User: The target is bacterial dTDP-4-dehydrorhamnose 3,5-epimerase.

Target sequence: MTRHWQRIESLVSGSMEVPGLPGVRLDTIPVFPDPRGTLHELFRVDEVPPGFQPLMACSSWSHSGVVRGPHQHVQQDDYFTFAGPSDFLVALWDARPGAAGADRGWLIEAGQTHPLHIYVPRGVVHGYKNVGSVSGLVVTVTSLLYRGWGRRDPVDEIRHELDPKVPYVFPEV

Starting binder: SYILSEATLERAKRVYGDDYDFSDPENYEELAEIMEANRERLYDLYSGYLDSEAQLDRFMQLWDDGASSAEALARVRAAR

Predicted complex (target, then binder):
């Protein structure tokens, strides 16, 4: 399905928009070690993309080799933190109007080795695979509450991995 | 209620594990609700993306008939 993969070079400092993927932004994460361990920030409202309004945070733990997604949101934007444990390969596809759809994919390494925030606006299809040897943590700050206020609404998520003909296929790596 | 195909059940086993038991009515119904929600979200998403009700109806028909959302989108765009 995906015929063109673009691997994004590891970002060492600062922030960048992913080339060819409008609105998707990578931010490096300063990690502050000391003899007790490390510290890093999950988000700051003065640093997140303009218009992103964080409302909820959640975390997932994924065993080695596990893929989560690909997922897509109609109205939710996501601000992911990949800062360890473990390393992840993140795959993105642009299904927004005028975009390449499933024909082009982007690959980004993120996690313990390359600590990154990844901003994924609504409409961008996304998934991640734990490519390390230990269980890995991903934190997601979202612009919507899961199932809305009081969990009264349907989930704003398309789970493409449950489609019998998976429309966005995570590459073999 | 949403009727799950064998292909969807096999896909779900690949996601949740081979031991996930769909003969249990609660597991079956839970997956059916997820797939119905997926359909509703696809409708909502493409009602904002596509140019006309006719294109949206065509997209949903292709998906209902077994095309992936990526294939359905590509086919609707190409037919314009």

All structures and binding changes here are computed predictions, not laboratory measurements.

What does R41K+Y49L do to the binder?

Reply: It is predicted to weaken binding greatly. In the template, helix 2 rests R41 against target V74, D156 and I158, and Y49 against target R96 and P97. The mutant has no reliable pose, and either mutation could be responsible.

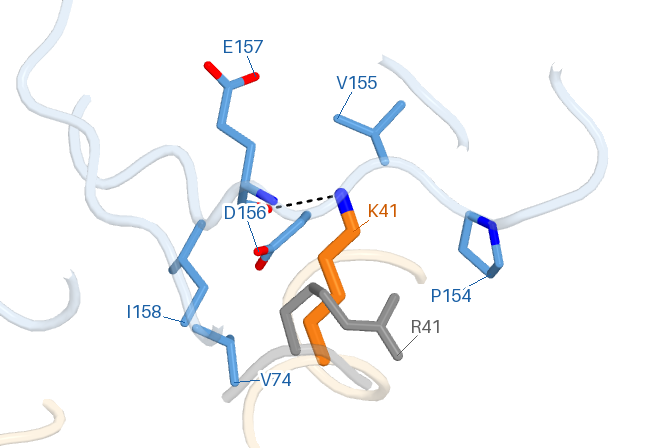
R41K near target V74, D156 and I158, with the old side chain gray, the new one orange and target residues blue. Dashes in these pictures mark polar contacts in a single prediction; a bond that most other predictions lack is treated as absent in the text.

User: What about I34L+L42Y+D44Q?

Reply: The modelled interaction gets much weaker. Along helix 2, L34 meets target L162, Q44 meets V74, and Y42 keeps leucine's contact with I158 while adding hydrogen bonds to H160 and D163. However, target P164 and P167 lose binder contacts, so the bulky tyrosine may disturb the wider fit.

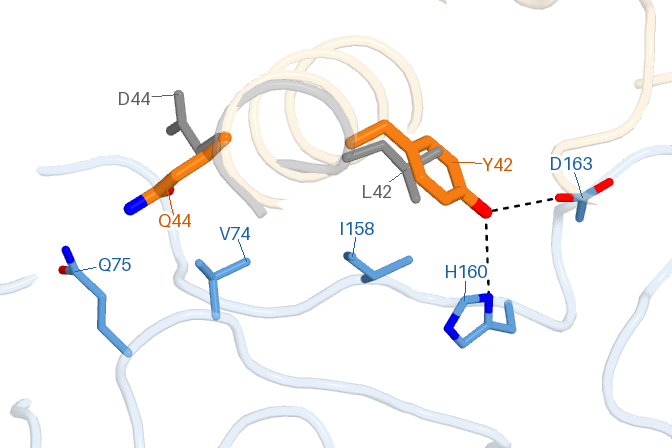
L42Y and D44Q with target V74, I158, H160 and D163.

User: And T8S+R41I?

Reply: Predicted binding weakens sharply, with no dependable pose. T8, in helix 1, only grazes target L162 and P164 in the template. Replacing the more engaged R41 with a branched hydrophobic residue may matter more.

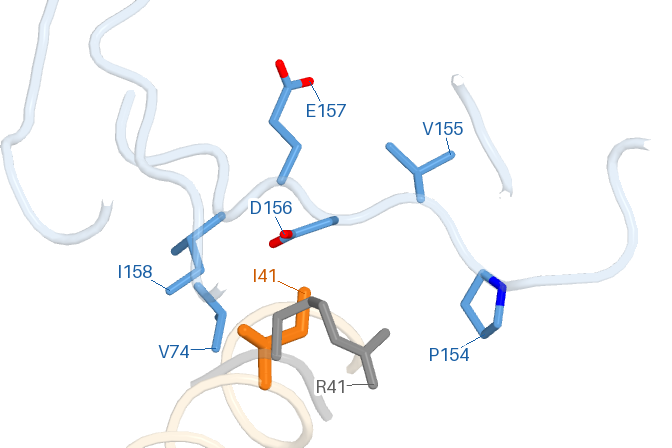
R41I beside target V74, D156 and I158.

User: How does T8P+R41I compare?

Reply: This is also predicted to weaken binding greatly, leaving the pose uncertain. Proline can disrupt a helix, and R41I recurs, but both isoleucine mutants also remove T8, so the cause stays open.

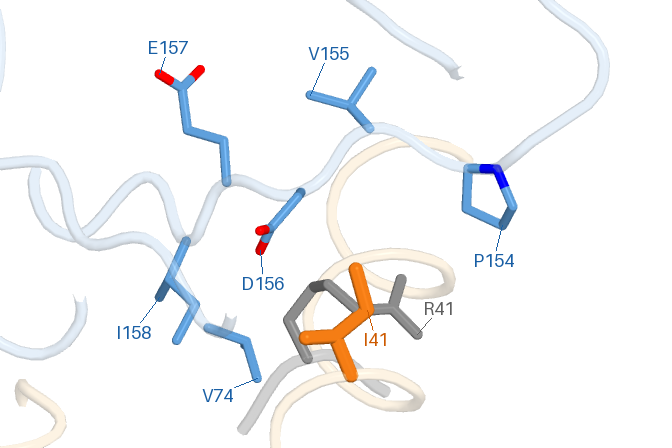
R41I overlaid on the template's pose, near target V74, D156 and I158.

User: What happens with L45H+R77H?

Reply: The modelled interaction gets weaker. Binder position 45 trades packing on target Q72 and V74 for hydrogen bonds to Q72 and the A95 backbone. In helix 4, H77 loses arginine's hydrogen bond to the target R96 backbone. The new polar contacts apparently fail to compensate.

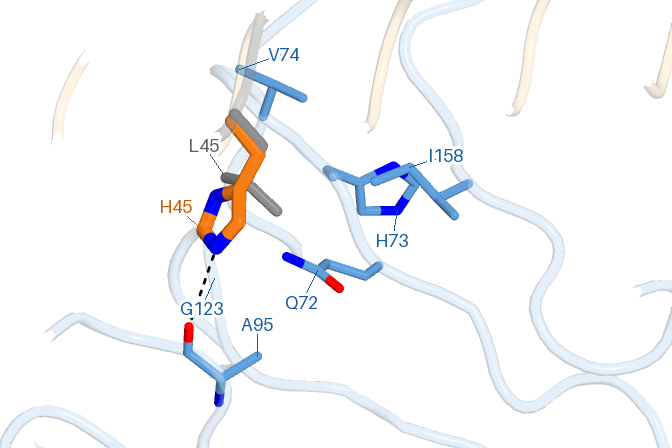
L45H with target Q72, V74 and A95.

User: And R41A+L73D?

Reply: Predicted binding is essentially unchanged, and the template stays. A41 retains only the contact with target I158, while position 73 in helix 4 loses a marginal touch on target A95. Arginine therefore seems dispensable at 41, so its loss alone is unlikely to explain the earlier results.

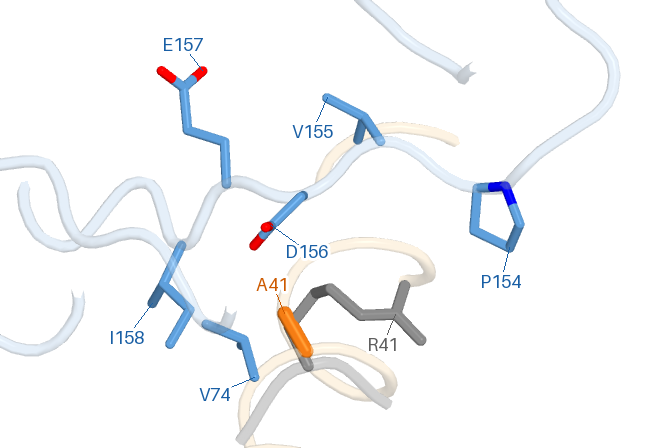
R41A near target V74, D156 and I158.

User: What does R11K+A12L do?

Reply: It is predicted to weaken binding severely, and no trustworthy pose emerges. In the template, R11 of helix 1 hydrogen-bonds to the target E161 backbone and lies along L162, D163, P164 and V166. Lysine may not reproduce that fit, or leucine may crowd target L162, which A12 only brushes.

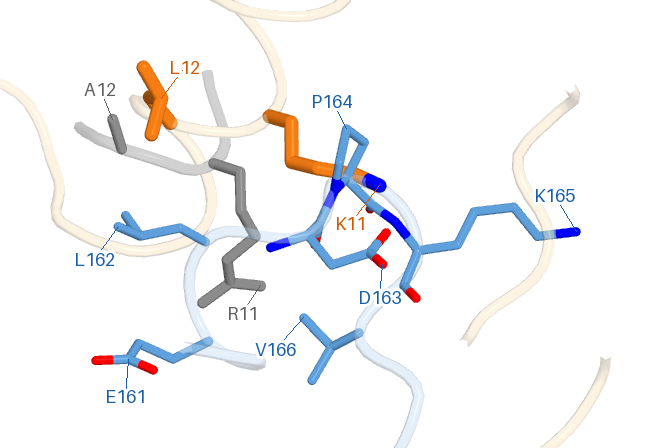
R11K and A12L overlaid on the template's pose, beside target E161 to V166.

User: How about N38D+A70E+E71A?

Reply: The modelled interaction becomes far weaker, with no settled pose. The template's N38 hydrogen-bonds to the target R159 backbone, A70 packs against P167 and Y168, and E71 forms a salt bridge with K165. Aspartate lacks asparagine's donor group, glutamate brings charge to a nonpolar contact, and alanine cannot pair with lysine. Any of these could contribute.

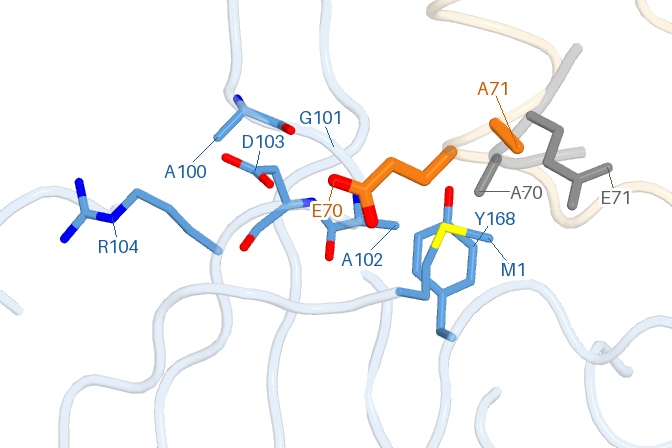
A70E and E71A overlaid on the template's pose, near target A102, R104 and Y168.

User: And S5L+R11K+E71D?

Reply: This is predicted to weaken binding. K11 still touches target L162 and P164 but lacks arginine's backbone hydrogen bond. D71 loses the salt bridge to target K165, perhaps because it is too short. Loop position 5 remains peripheral.

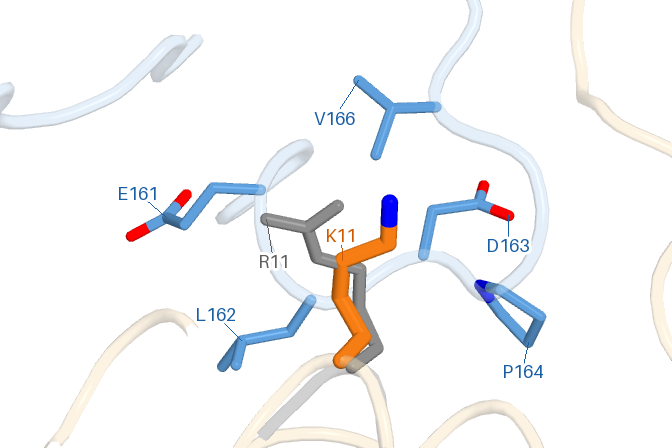
R11K with target E161, L162 and P164.

User: What about R41K+E71G?

Reply: Predicted binding gets much weaker, and the pose is unresolved. Glycine removes the partner of target K165 and may loosen helix 4. Lysine's own effect at 41 again cannot be separated.

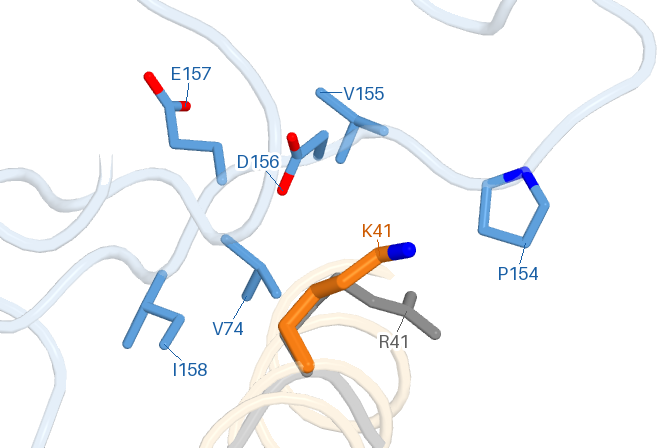
R41K beside target V74, D156 and I158.

User: What comes of R11K+S68A?

Reply: The modelled interaction weakens greatly. K11 again misses the target E161 backbone, and loop residue 68 largely slips off target K165 and P167. Binder G66 gains a backbone hydrogen bond to K165, but E71 loses its salt bridge.

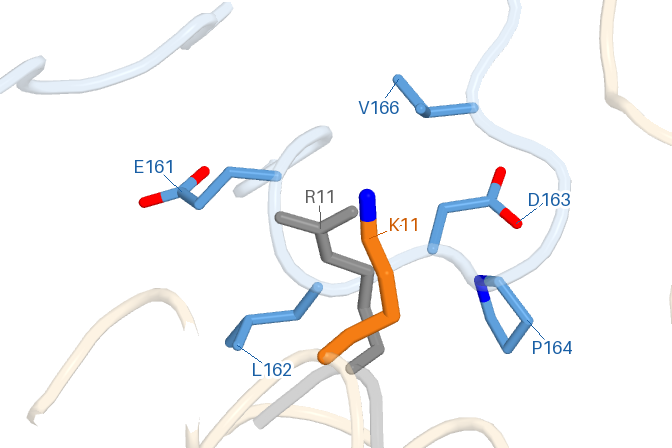
R11K against target E161, L162 and P164.

User: And A7G+R11N?

Reply: This is predicted to strengthen binding, and it becomes the template. N11 gives up arginine's broad packing and hydrogen-bonds to the backbone of target D163 and P164, while G7 has little of alanine's contact with P164. Binder T8 gains a hydrogen bond to the target L162 backbone. Smaller side chains may let helix 1 settle against this stretch, though neither mutation is tested alone.

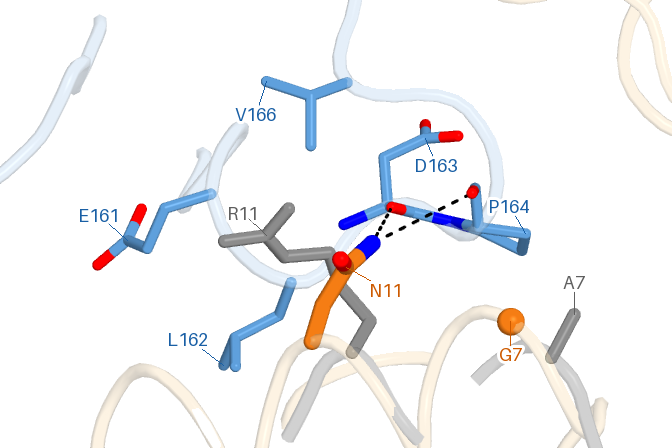
R11N and A7G with target L162, D163 and P164.

User: What does E29N+Y49M+A67L do?

Reply: It is predicted to weaken binding substantially. The template's Y49 covers target A95, R96, P97 and G123, whereas methionine reaches only P97. Binder positions 29 and 67 have no stable target contact before or after, so losing the broad ring is the likeliest cause.

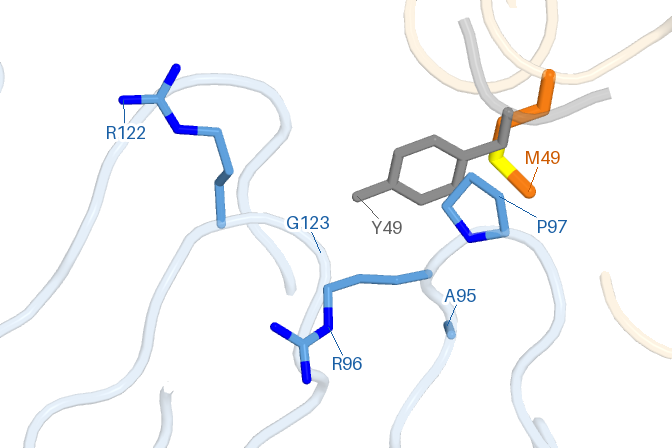
Y49M with target A95, R96, P97 and G123.

User: How about Y16S+R77E?

Reply: The modelled interaction gets much weaker, with no credible pose. Serine is probably too short for the hydrogen bond from Y16, in helix 1, to target R159. Glutamate cannot donate hydrogen bonds as R77 does to the backbone of target A95 and R96.

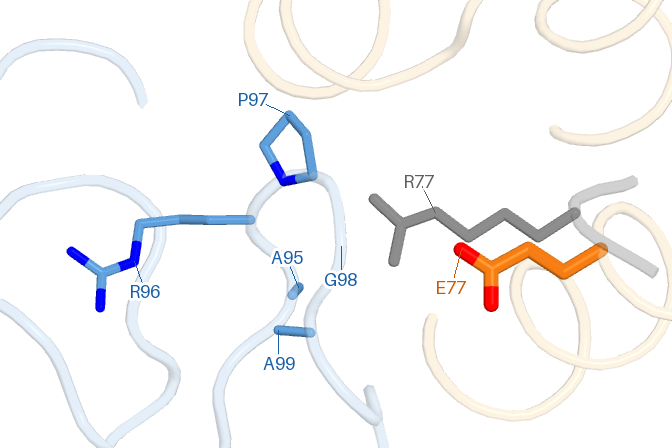
R77E overlaid on the template's pose, near target A95 and R96.

User: And D44E+Q55E+A70P?

Reply: The modelled interaction gets stronger, making this the new template. The longer E44 keeps its contact with target V74 and adds a hydrogen bond to Q75. P70 adds target A102 to alanine's contacts with P167 and Y168, and proline often suits the start of a helix. E55, in helix 3, stays off the interface. Positions 44 and 70 both plausibly contribute.

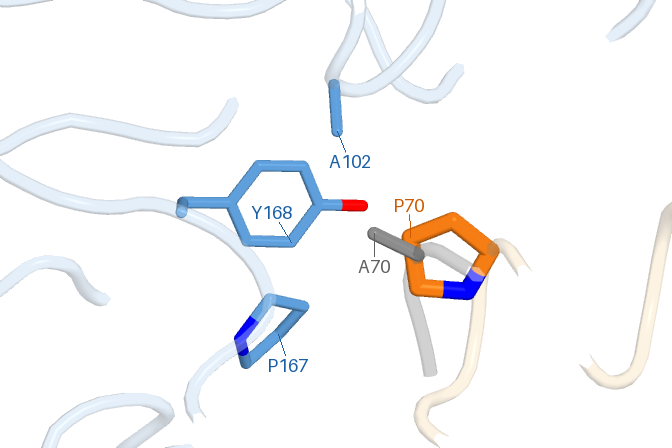
A70P with target A102, P167 and Y168.

User: What happens with L42I+A67L?

Reply: Binding is predicted to weaken. I42 touches target I158 as leucine does, and position 67 still has no lasting contact. Target R96, D163 and K165 lose contacts elsewhere on the binder, which the local changes do not readily explain.

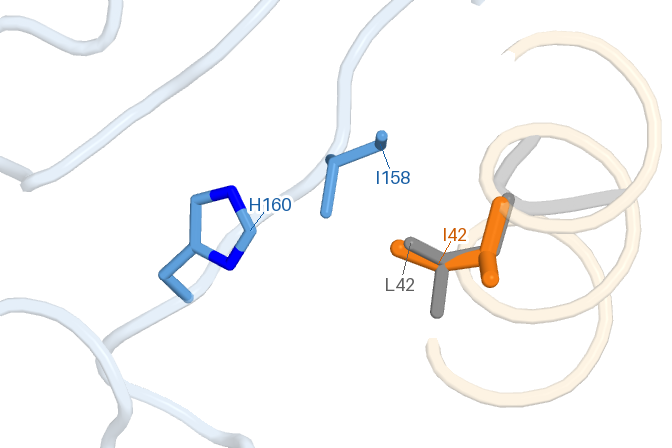
L42I beside target I158 and H160.

User: And N11Q+W63F?

Reply: Predicted binding becomes far weaker. The longer Q11 hydrogen-bonds to the backbone of target E161 instead of D163, and the smaller F63, in helix 3, nearly loses tryptophan's contact with D163. The binder shifts and T8 loses its hydrogen bond, suggesting that side-chain size matters around D163.

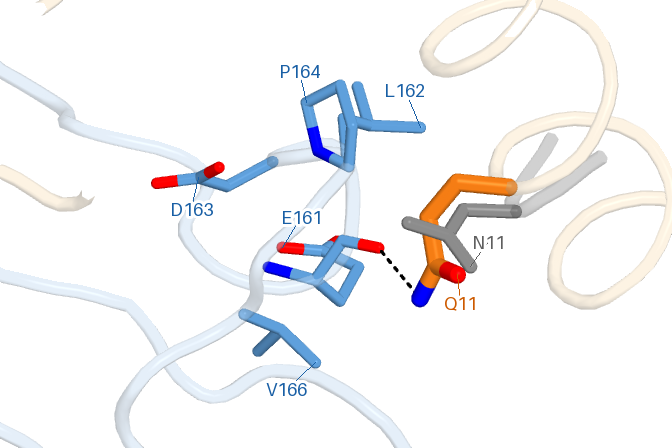
N11Q with target E161, L162 and D163.

User: What about Y16S+E44L+L45E?

Reply: It is predicted to weaken binding greatly, and the pose is undetermined. The mutant removes the binder groups that hydrogen-bond to target R159 and Q75, and puts a charge where L45 meets the hydrophobic target V74.

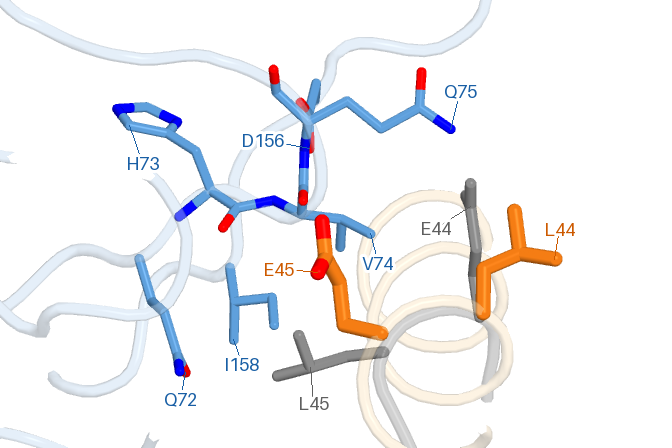
L45E and E44L overlaid on the template's pose, near target Q72, V74 and Q75.

User: Which design is best overall?

Reply: The template carrying A7G+R11N+D44E+Q55E+A70P. It has a confidently modelled interface and much stronger predicted binding than the start.

Final binder: SYILSEGTLENAKRVYGDDYDFSDPENYEELAEIMEANRERLYELYSGYLDSEAELDRFMQLWDDGASSPEALARVRAAR

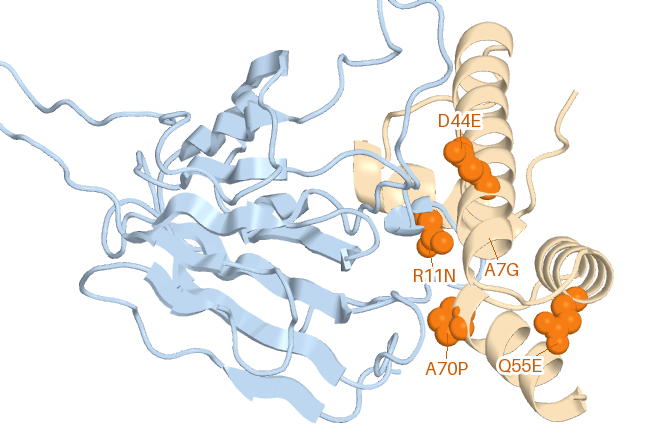
The final complex, with the target pale blue, the binder pale orange and side chains that differ from the start as orange spheres.

User: What does this target want from a binder?

Reply: The predictions favor a close fit along target I158 to Y168. Binder V15, L31 and M35 give target L162 hydrophobic cover, and L42 meets I158. Short polar side chains at binder T8, N11 and N38 hydrogen-bond to the target backbone, while Y16 reaches R159 and the large W63 rests on D163. Further along, the predictions favor a small polar S68 and a compact P70 against target P167, and glutamate at 71 to pair with K165.

On the neighboring target loops, they favor binder E44 for Q75, a hydrophobic L45 for V74, and the ring of Y49 for R96 and P97. Position 41 appears to tolerate alanine.

They disfavor mutants with lysine or glutamine at 11, lysine or isoleucine at 41, tyrosine or isoleucine at 42, polar residues at 45, or replacements for Y16, Y49, E71 or R77. Every mutant combines mutations, so these preferences are inferences, and extra hydrogen bonds do not guarantee stronger predicted binding.